User: What is the target?

Reply: It is a Tox-ART-HYD1 domain-containing protein from Gammaproteobacteria, possibly just one domain of it.

User: The target sequence is MSCTRVRHYTNRKGSTAIKESGMIKAQDNNRFYVELANKKPLNQLEAETKYRIKEGRGRDYVETDVPTELLEWKVNPAYHTKELTVKGDVFLKNPEIIQRK

The starting binder, a nanobody, is QVQLQESGGGSVQAGGSLKLSCAASGRTSSINFMGWFRQAPGQDREFVATINRAGNAIYADSVKGRFTISRDNAKNTGYLQMNSLKPEDTAVYYCAAAGENGGYYESDYDYWGQGTQVTVSS

Co-folded model of the target and the binder:
């Protein structure tokens, strides 16, 4: 079983919920969105612009190891760009939770 | 040292329900995850569900909506409520426990029960 380190951007409510529950919960499509944690994290504006996420949802981020088999690139039908997703809810493994000002 | 003992297995008709219990003893304060795996004859042991100390749970796709995992931290006991049982749910069910890391894989779990048989007849 192999793991991949990923970064999930979220707002303060989301990062606090993740810290308290010990897990990242999937959205209605049974997936949550990530980037590979192999480069420095984006600031809030950069993340919100690059990933087309709602204002405020790029504020904080969570880094965690996830099973590599749960990763799937999916094509965004509106923009024809690939988005990296994790299938299902995932318990945190070796997490780093960054709550930014 | 943690010991796990399953109970509540048995035979039931398809569509029926069973509730499994897993009593933990020993150094139970170190347990963060309690989970259930199952093994049908001739098959590999497969993940069913797991729950952390905070009460957050993950389920295998094959059991979502039918099974509910829970735990009573004061009693060091985990539970698996199994509803709408199908013949394909027939297996030996194993309780498992882990400290820091729990998840989908057998290798995530440090402690194992001996198993309890569940048989679902059509």
């Amino acid at each position: 079983m192999s793991c991949t380190r990923v970064r999930h951007y979220t707002n303060r409510k989301g990062s606090t919920a993740i810290k308290e529950s010990g897990m990242i919960k999937a959205q209605d499509n049974n997936r949550f969105y990530v980037e590979l944690a192999n480069k420095k994290p984006l600031n809030q504006l950069e993340a919100e612009t690059k990933y087309r996420i709602k204002e405020g949802r790029g504020r904080d981020y969570v880094e965690t190891d996830v099973p590599t088999e749960l990763l799937e690139w999916k094509v965004n039908p509106a923009y024809h760009t690939k988005e990296l997703t994790v299938k299902g809810d995932v318990f945190l493994k070796n997490p780093e939770i960054i709550q930014r000002k | 040292q943690v010991q796990l003992q399953e109970s509540g297995g048995g035979s039931v008709q398809a569509g029926g329900s069973l509730k499994l219990s897993c009593a933990a003893s020993g150094r139970t304060s170190s347990i963060n995850f309690m989970g259930w795996f199952r093994q049908a004859p001739g098959q590999d042991r497969e993940f069913v569900a797991t729950i952390n100390r905070a009460g957050n749970a993950i389920y295998a796709d094959s059991v979502k909506g039918r099974f509910t995992i829970s735990r009573d931290n004061a009693k060091n006991t985990g539970y698996l409520q199994m509803n709408s049982l199908k013949p394909e749910d027939t297996a030996v069910y194993y309780c498992a426990a882990a400290g820091e890391n729990g998840g989908y894989y057998e290798s995530d779990y440090d402690y194992w029960g001996q198993g309890t048989q569940v048989t679902v007849s059509s």

Where does it sit?

Reply: The target site combines a loop running from G88 to K93 with helical residues E20, S21, E69 and L70, strand residues including P67 and K87, and M1 and M23. The binder meets it mainly through its three CDR loops. Numbering is sequential along each chain, with no antibody scheme. All structures and binding outcomes here are computed, not measured.

User: What does the binder change G102L do?

Reply: It underperforms the starting design in silico. G102 in CDR3 only grazes target F91, and with leucine no reliable complex is predicted. The loop may need glycine's small size or flexibility.

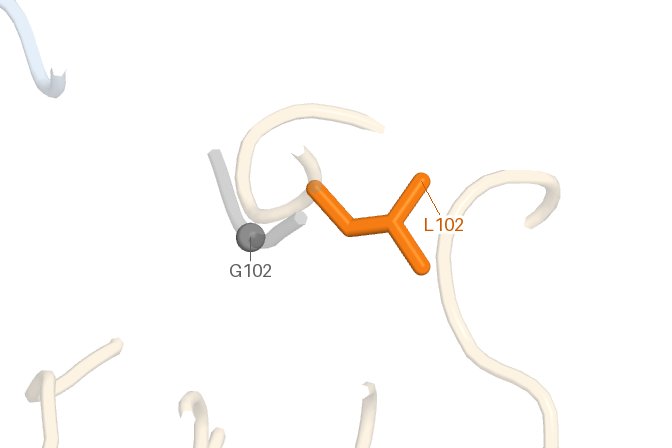
Binder change G102L, with no target residue near enough to draw; close-ups show old side chains gray, new ones orange and target residues blue. Throughout, dashed lines are the polar contacts of just the one model drawn; only those that persist from model to model count as bonds in the text.

User: What about N52Y in CDR2?

Reply: Predicted binding is sharply reduced. N52 hydrogen-bonds to the backbone of target S21 and rests against F91. With tyrosine the binder finds no dependable placement, perhaps because the ring cannot reproduce that short-range bond.

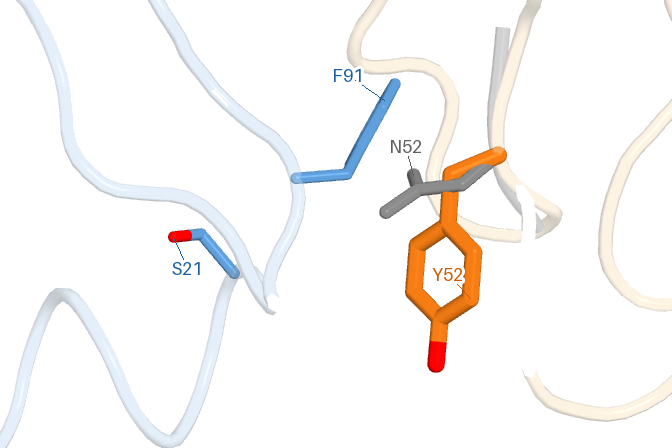
Binder change N52Y, with target S21 and F91.

User: And N52L?

Reply: It is predicted to be strongly deleterious, again without a trustworthy pose. Leucine is close to asparagine in size but cannot hydrogen-bond through its side chain, suggesting that the amide itself matters.

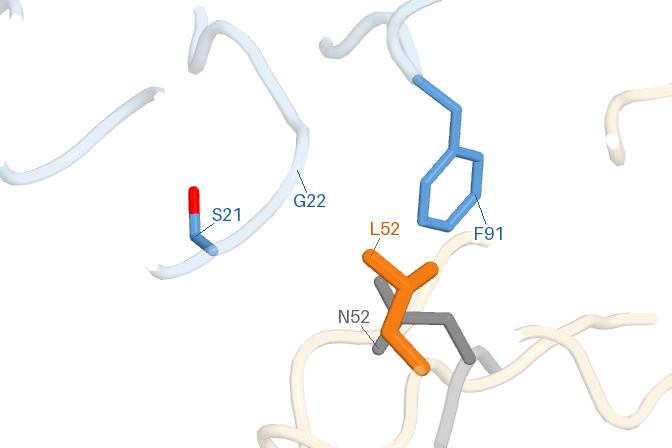
Binder change N52L, with target S21, G22 and F91.

User: How does N101F in CDR3 fare?

Reply: It outperforms the start in silico and becomes the current lead. Asparagine touches only target K93, whereas phenylalanine also reaches F91 and L92. The ring probably covers more of this loop's nonpolar surface.

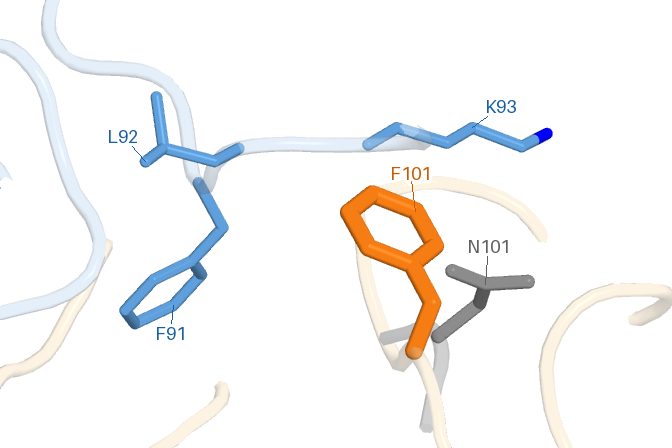
Binder change N101F, with target F91, L92 and K93.

User: What if F33L in CDR1 is paired with F101Q?

Reply: The candidate falls far below the current lead in silico. L33 still meets target F91, but Q101 keeps only L92, and binder N56 loses its hydrogen bond to the target S21 backbone. Removing aromatic rings from around F91 is a plausible cause, though neither change is isolated.

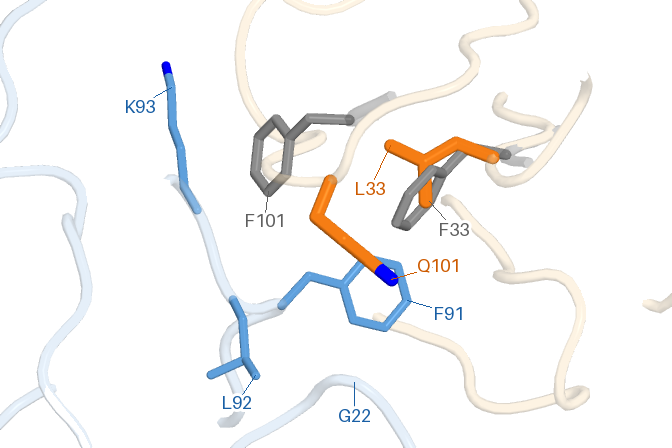
Binder changes F33L and F101Q, with target G22, F91, L92 and K93.

User: What does Y104R do in CDR3?

Reply: Predicted binding is improved, so the current lead now carries F101 and R104. Arginine keeps tyrosine's hydrogen bond to the target D89 backbone and gives up contact with L70. A positive charge might suit the acidic D89, but no salt bridge appears, and the contacts do not explain the gain.

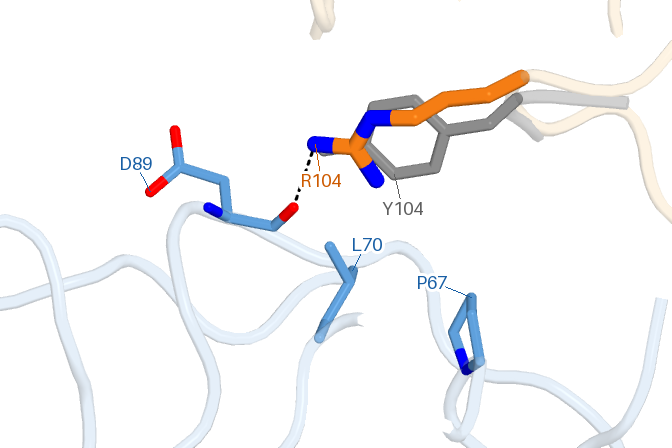
Binder change Y104R, with target P67, L70 and D89.

User: How about G102V?

Reply: It underperforms badly in silico. Glycine's light touch on target F91 gives way to an uncertain complex, as with leucine. Branched side chains may distort CDR3 here.

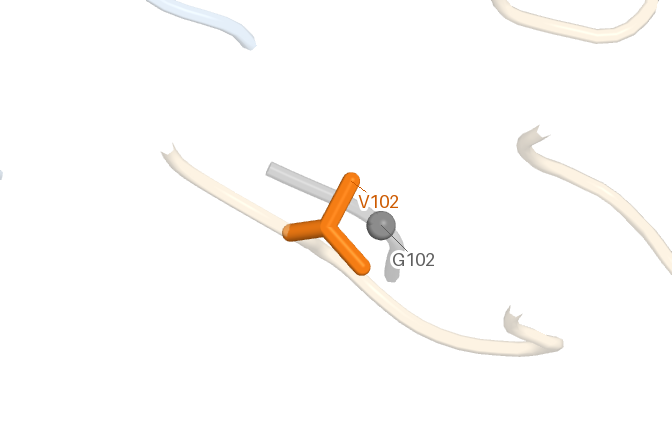
Binder change G102V, with no target residue near enough to draw.

User: And N56E in CDR2 with Y105A in CDR3?

Reply: The pair is predicted to be deleterious. E56 retains target S21, M23 and F91 and adds a salt bridge to K25. A105 still touches M1 but loses tyrosine's contact with P67 and hydrogen bond to E69. Those losses may outweigh the bridge, although the effects cannot be separated.

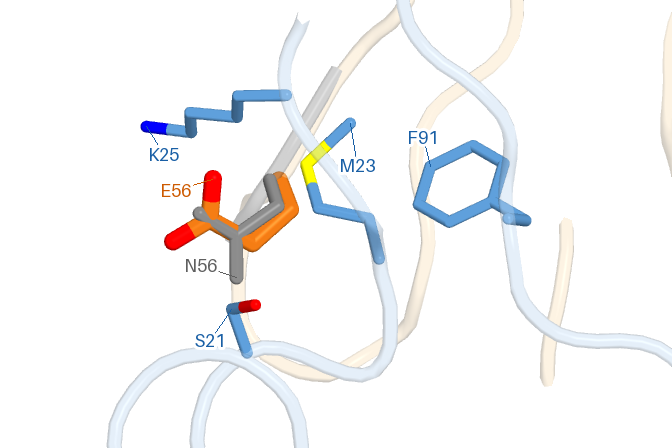
Binder change N56E, with target S21, M23, K25 and F91.

User: What happens with A57V and Y105I?

Reply: Predicted binding drops steeply. Position 57 in CDR2 only brushes target M23 and F91 with either residue. I105 keeps M1 and P67 but cannot hydrogen-bond to E69, a likely cost, though V57 may contribute.

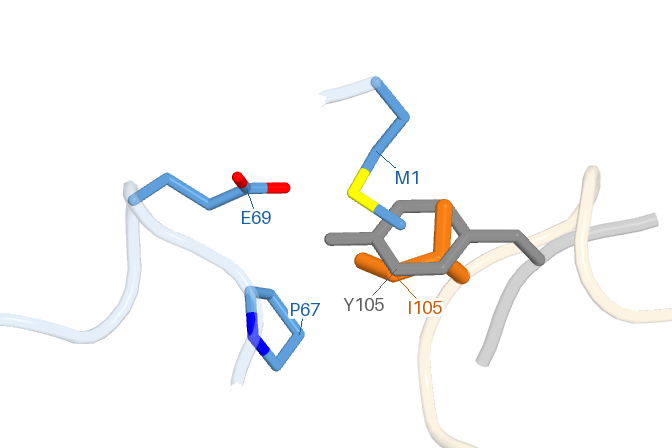
Binder change Y105I, with target M1, P67 and E69.

User: What about I58N with Y105N?

Reply: This candidate underperforms by a wide margin in silico and has no reliable pose. In the current lead, I58 in CDR2 nestles among target M23, D89, V90 and F91, while Y105 spans M1, P67 and E69. Small polar asparagines probably replace that nonpolar bulk poorly, but either change could be responsible.

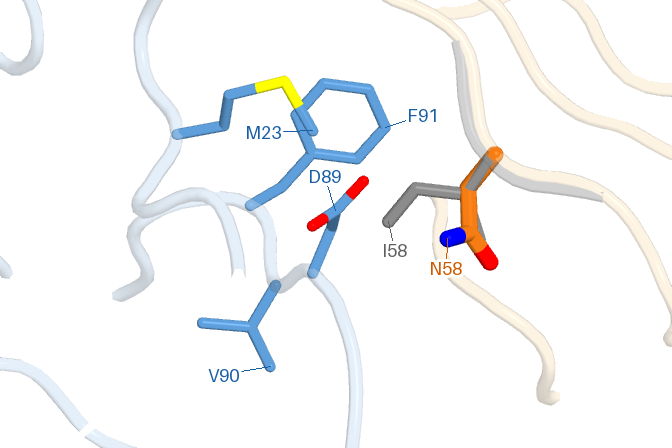
Binder change I58N, laid onto the earlier design's pose, with target M23, D89, V90 and F91.

User: How do N56Y and E106V fare together?

Reply: They are predicted to be beneficial, and both join the current lead. Y56 lies against target S21 and M23, dropping asparagine's contact with F91. Position 106 in CDR3 has no lasting target contact before or after. The ring may cover M23 better, or removing a negative charge may help near an acidic site, so neither change gets sole credit.

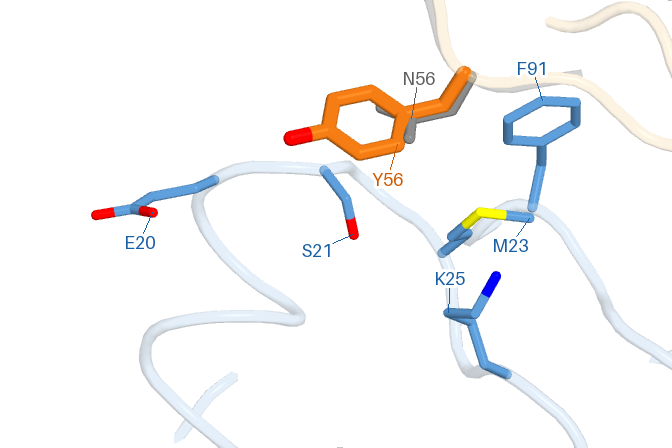
Binder change N56Y, with target E20, S21, M23, K25 and F91.

User: What does Y105K do?

Reply: Predicted binding is reduced. Lysine keeps target P67 and hydrogen-bonds to the S2 backbone, while binder framework residue D61 gains a salt bridge to target K87. However, the contacts with M1 and E69 disappear. Tyrosine's ring and hydroxyl seem to suit this patch better than a flexible positive charge.

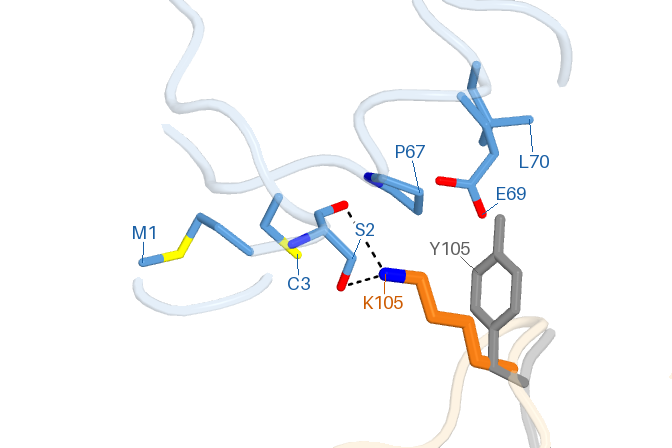
Binder change Y105K, with target M1, S2, C3, P67, E69 and L70.

User: And F33S with Y56H?

Reply: Together they are predicted to be highly deleterious. H56 preserves the contacts with target S21 and M23, but S33 hardly reaches F91. Losing phenylalanine's cover of F91 is a reasonable explanation, without clearing histidine.

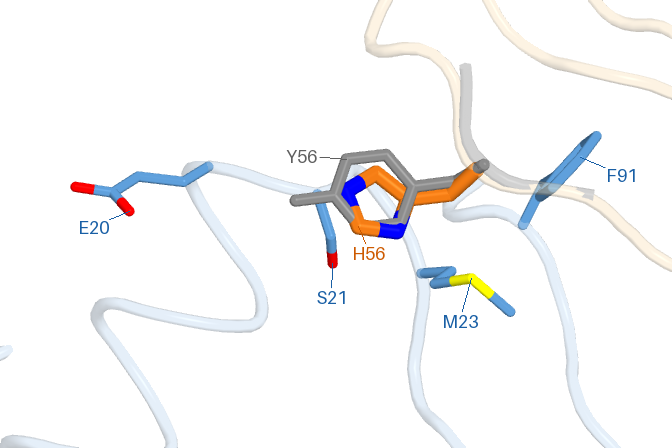
Binder change Y56H, with target E20, S21, M23 and F91.

User: What about Y56V alone?

Reply: It trails the current lead greatly in silico. Valine keeps target S21 and M23 and adds F91, yet binder I58 loses contact with target D89, and binder R104 loses its bond to that residue's backbone. Tyrosine may therefore help seat the wider interface.

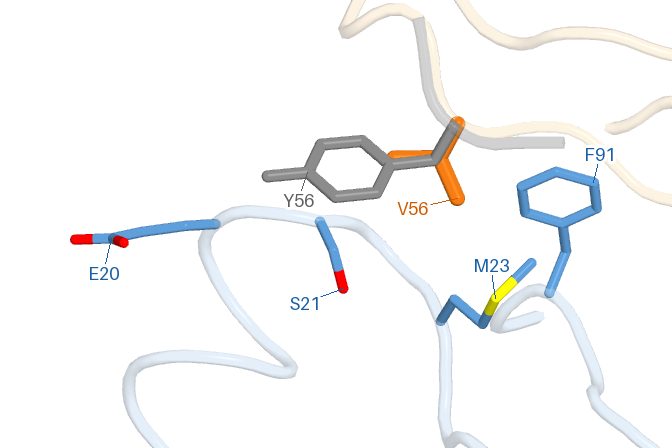
Binder change Y56V, with target E20, S21, M23 and F91.

User: How does I58Y fare?

Reply: Predicted binding is greatly reduced. Tyrosine keeps target M23, D89 and F91 but loses V90, and the binder shifts. Its N52 and Y56 gain hydrogen bonds to target E20, but N52 and F101 leave F91, and Y56 leaves M23. The ring is probably too bulky for isoleucine's niche.

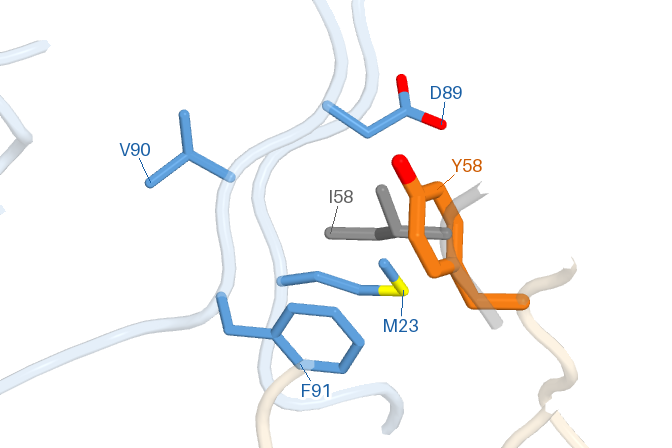
Binder change I58Y, with target M23, D89, V90 and F91.

User: What if R104Y restores the original residue?

Reply: That is predicted to be neutral, and the current lead keeps R104. Tyrosine regains target L70, and both residues bond to the D89 backbone. Arginine's earlier advantage may depend on the surrounding sequence.

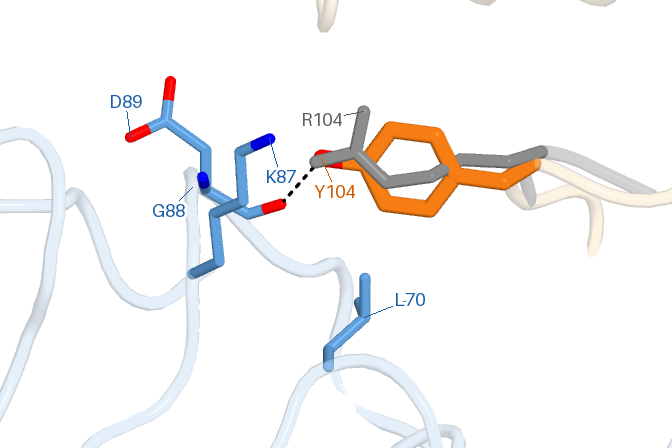
Binder change R104Y, with target L70, K87, G88 and D89.

User: And I58G with R104D?

Reply: The candidate underperforms severely in silico, with no credible placement. Glycine removes the side chain that fits among target M23, D89, V90 and F91. Aspartate replaces the hydrogen-bond donor to D89 with a like charge. Either could unsettle the complex.

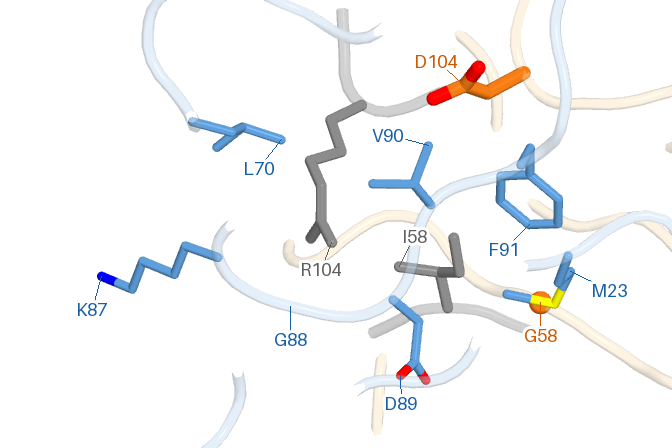
Binder changes I58G and R104D, with target M23, L70, K87, G88, D89, V90 and F91.

User: What does F101W do?

Reply: It is predicted to be deleterious. Tryptophan keeps target F91 and K93 but trades close packing with L92 for a hydrogen bond to its backbone. Phenylalanine's smaller ring apparently fits better.

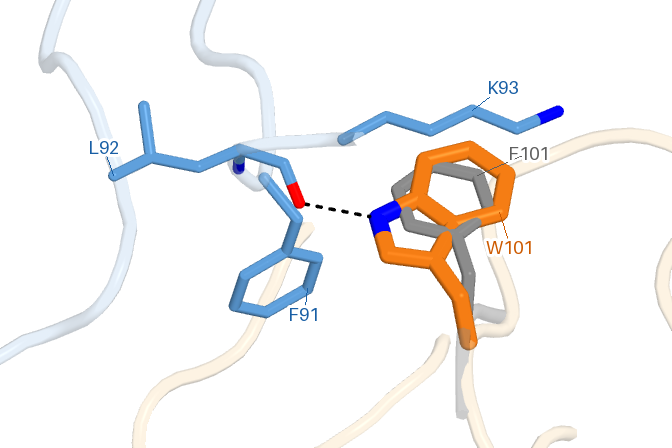
Binder change F101W, with target F91, L92 and K93.

User: Which design is best overall?

Reply: The current lead, carrying N56Y, N101F, Y104R and E106V, far outperforms the start in silico and has a confidently predicted interface.

Its sequence is QVQLQESGGGSVQAGGSLKLSCAASGRTSSINFMGWFRQAPGQDREFVATINRAGYAIYADSVKGRFTISRDNAKNTGYLQMNSLKPEDTAVYYCAAAGEFGGRYVSDYDYWGQGTQVTVSS

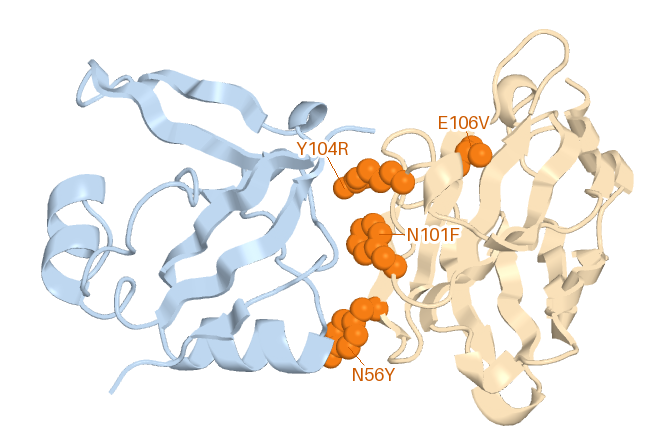
The final complex, with the target pale blue, the binder pale orange and side chains that differ from the start as orange spheres.

User: What does this target want from a binder?

Reply: The predictions favor nonpolar cover around target F91, supplied by binder F33, I58 and F101, with T50 alongside. Phenylalanine suits 101 and isoleucine suits 58, while larger rings fare worse at both. Support for F33 comes only from paired changes.

Around that core, they favor binder N52 bonding to the target S21 backbone, Y56 against S21 and M23, and Y105 spanning M1 and P67 while bonding to E69. Position 104 suits a long donor to the D89 backbone, either arginine or tyrosine. The role of V106 remains unresolved.

They disfavor branched replacements for binder G102, losing the amide at 52, valine at 56, and trading these close fits for new polar contacts, since an added hydrogen bond or salt bridge often accompanies weaker predicted binding here.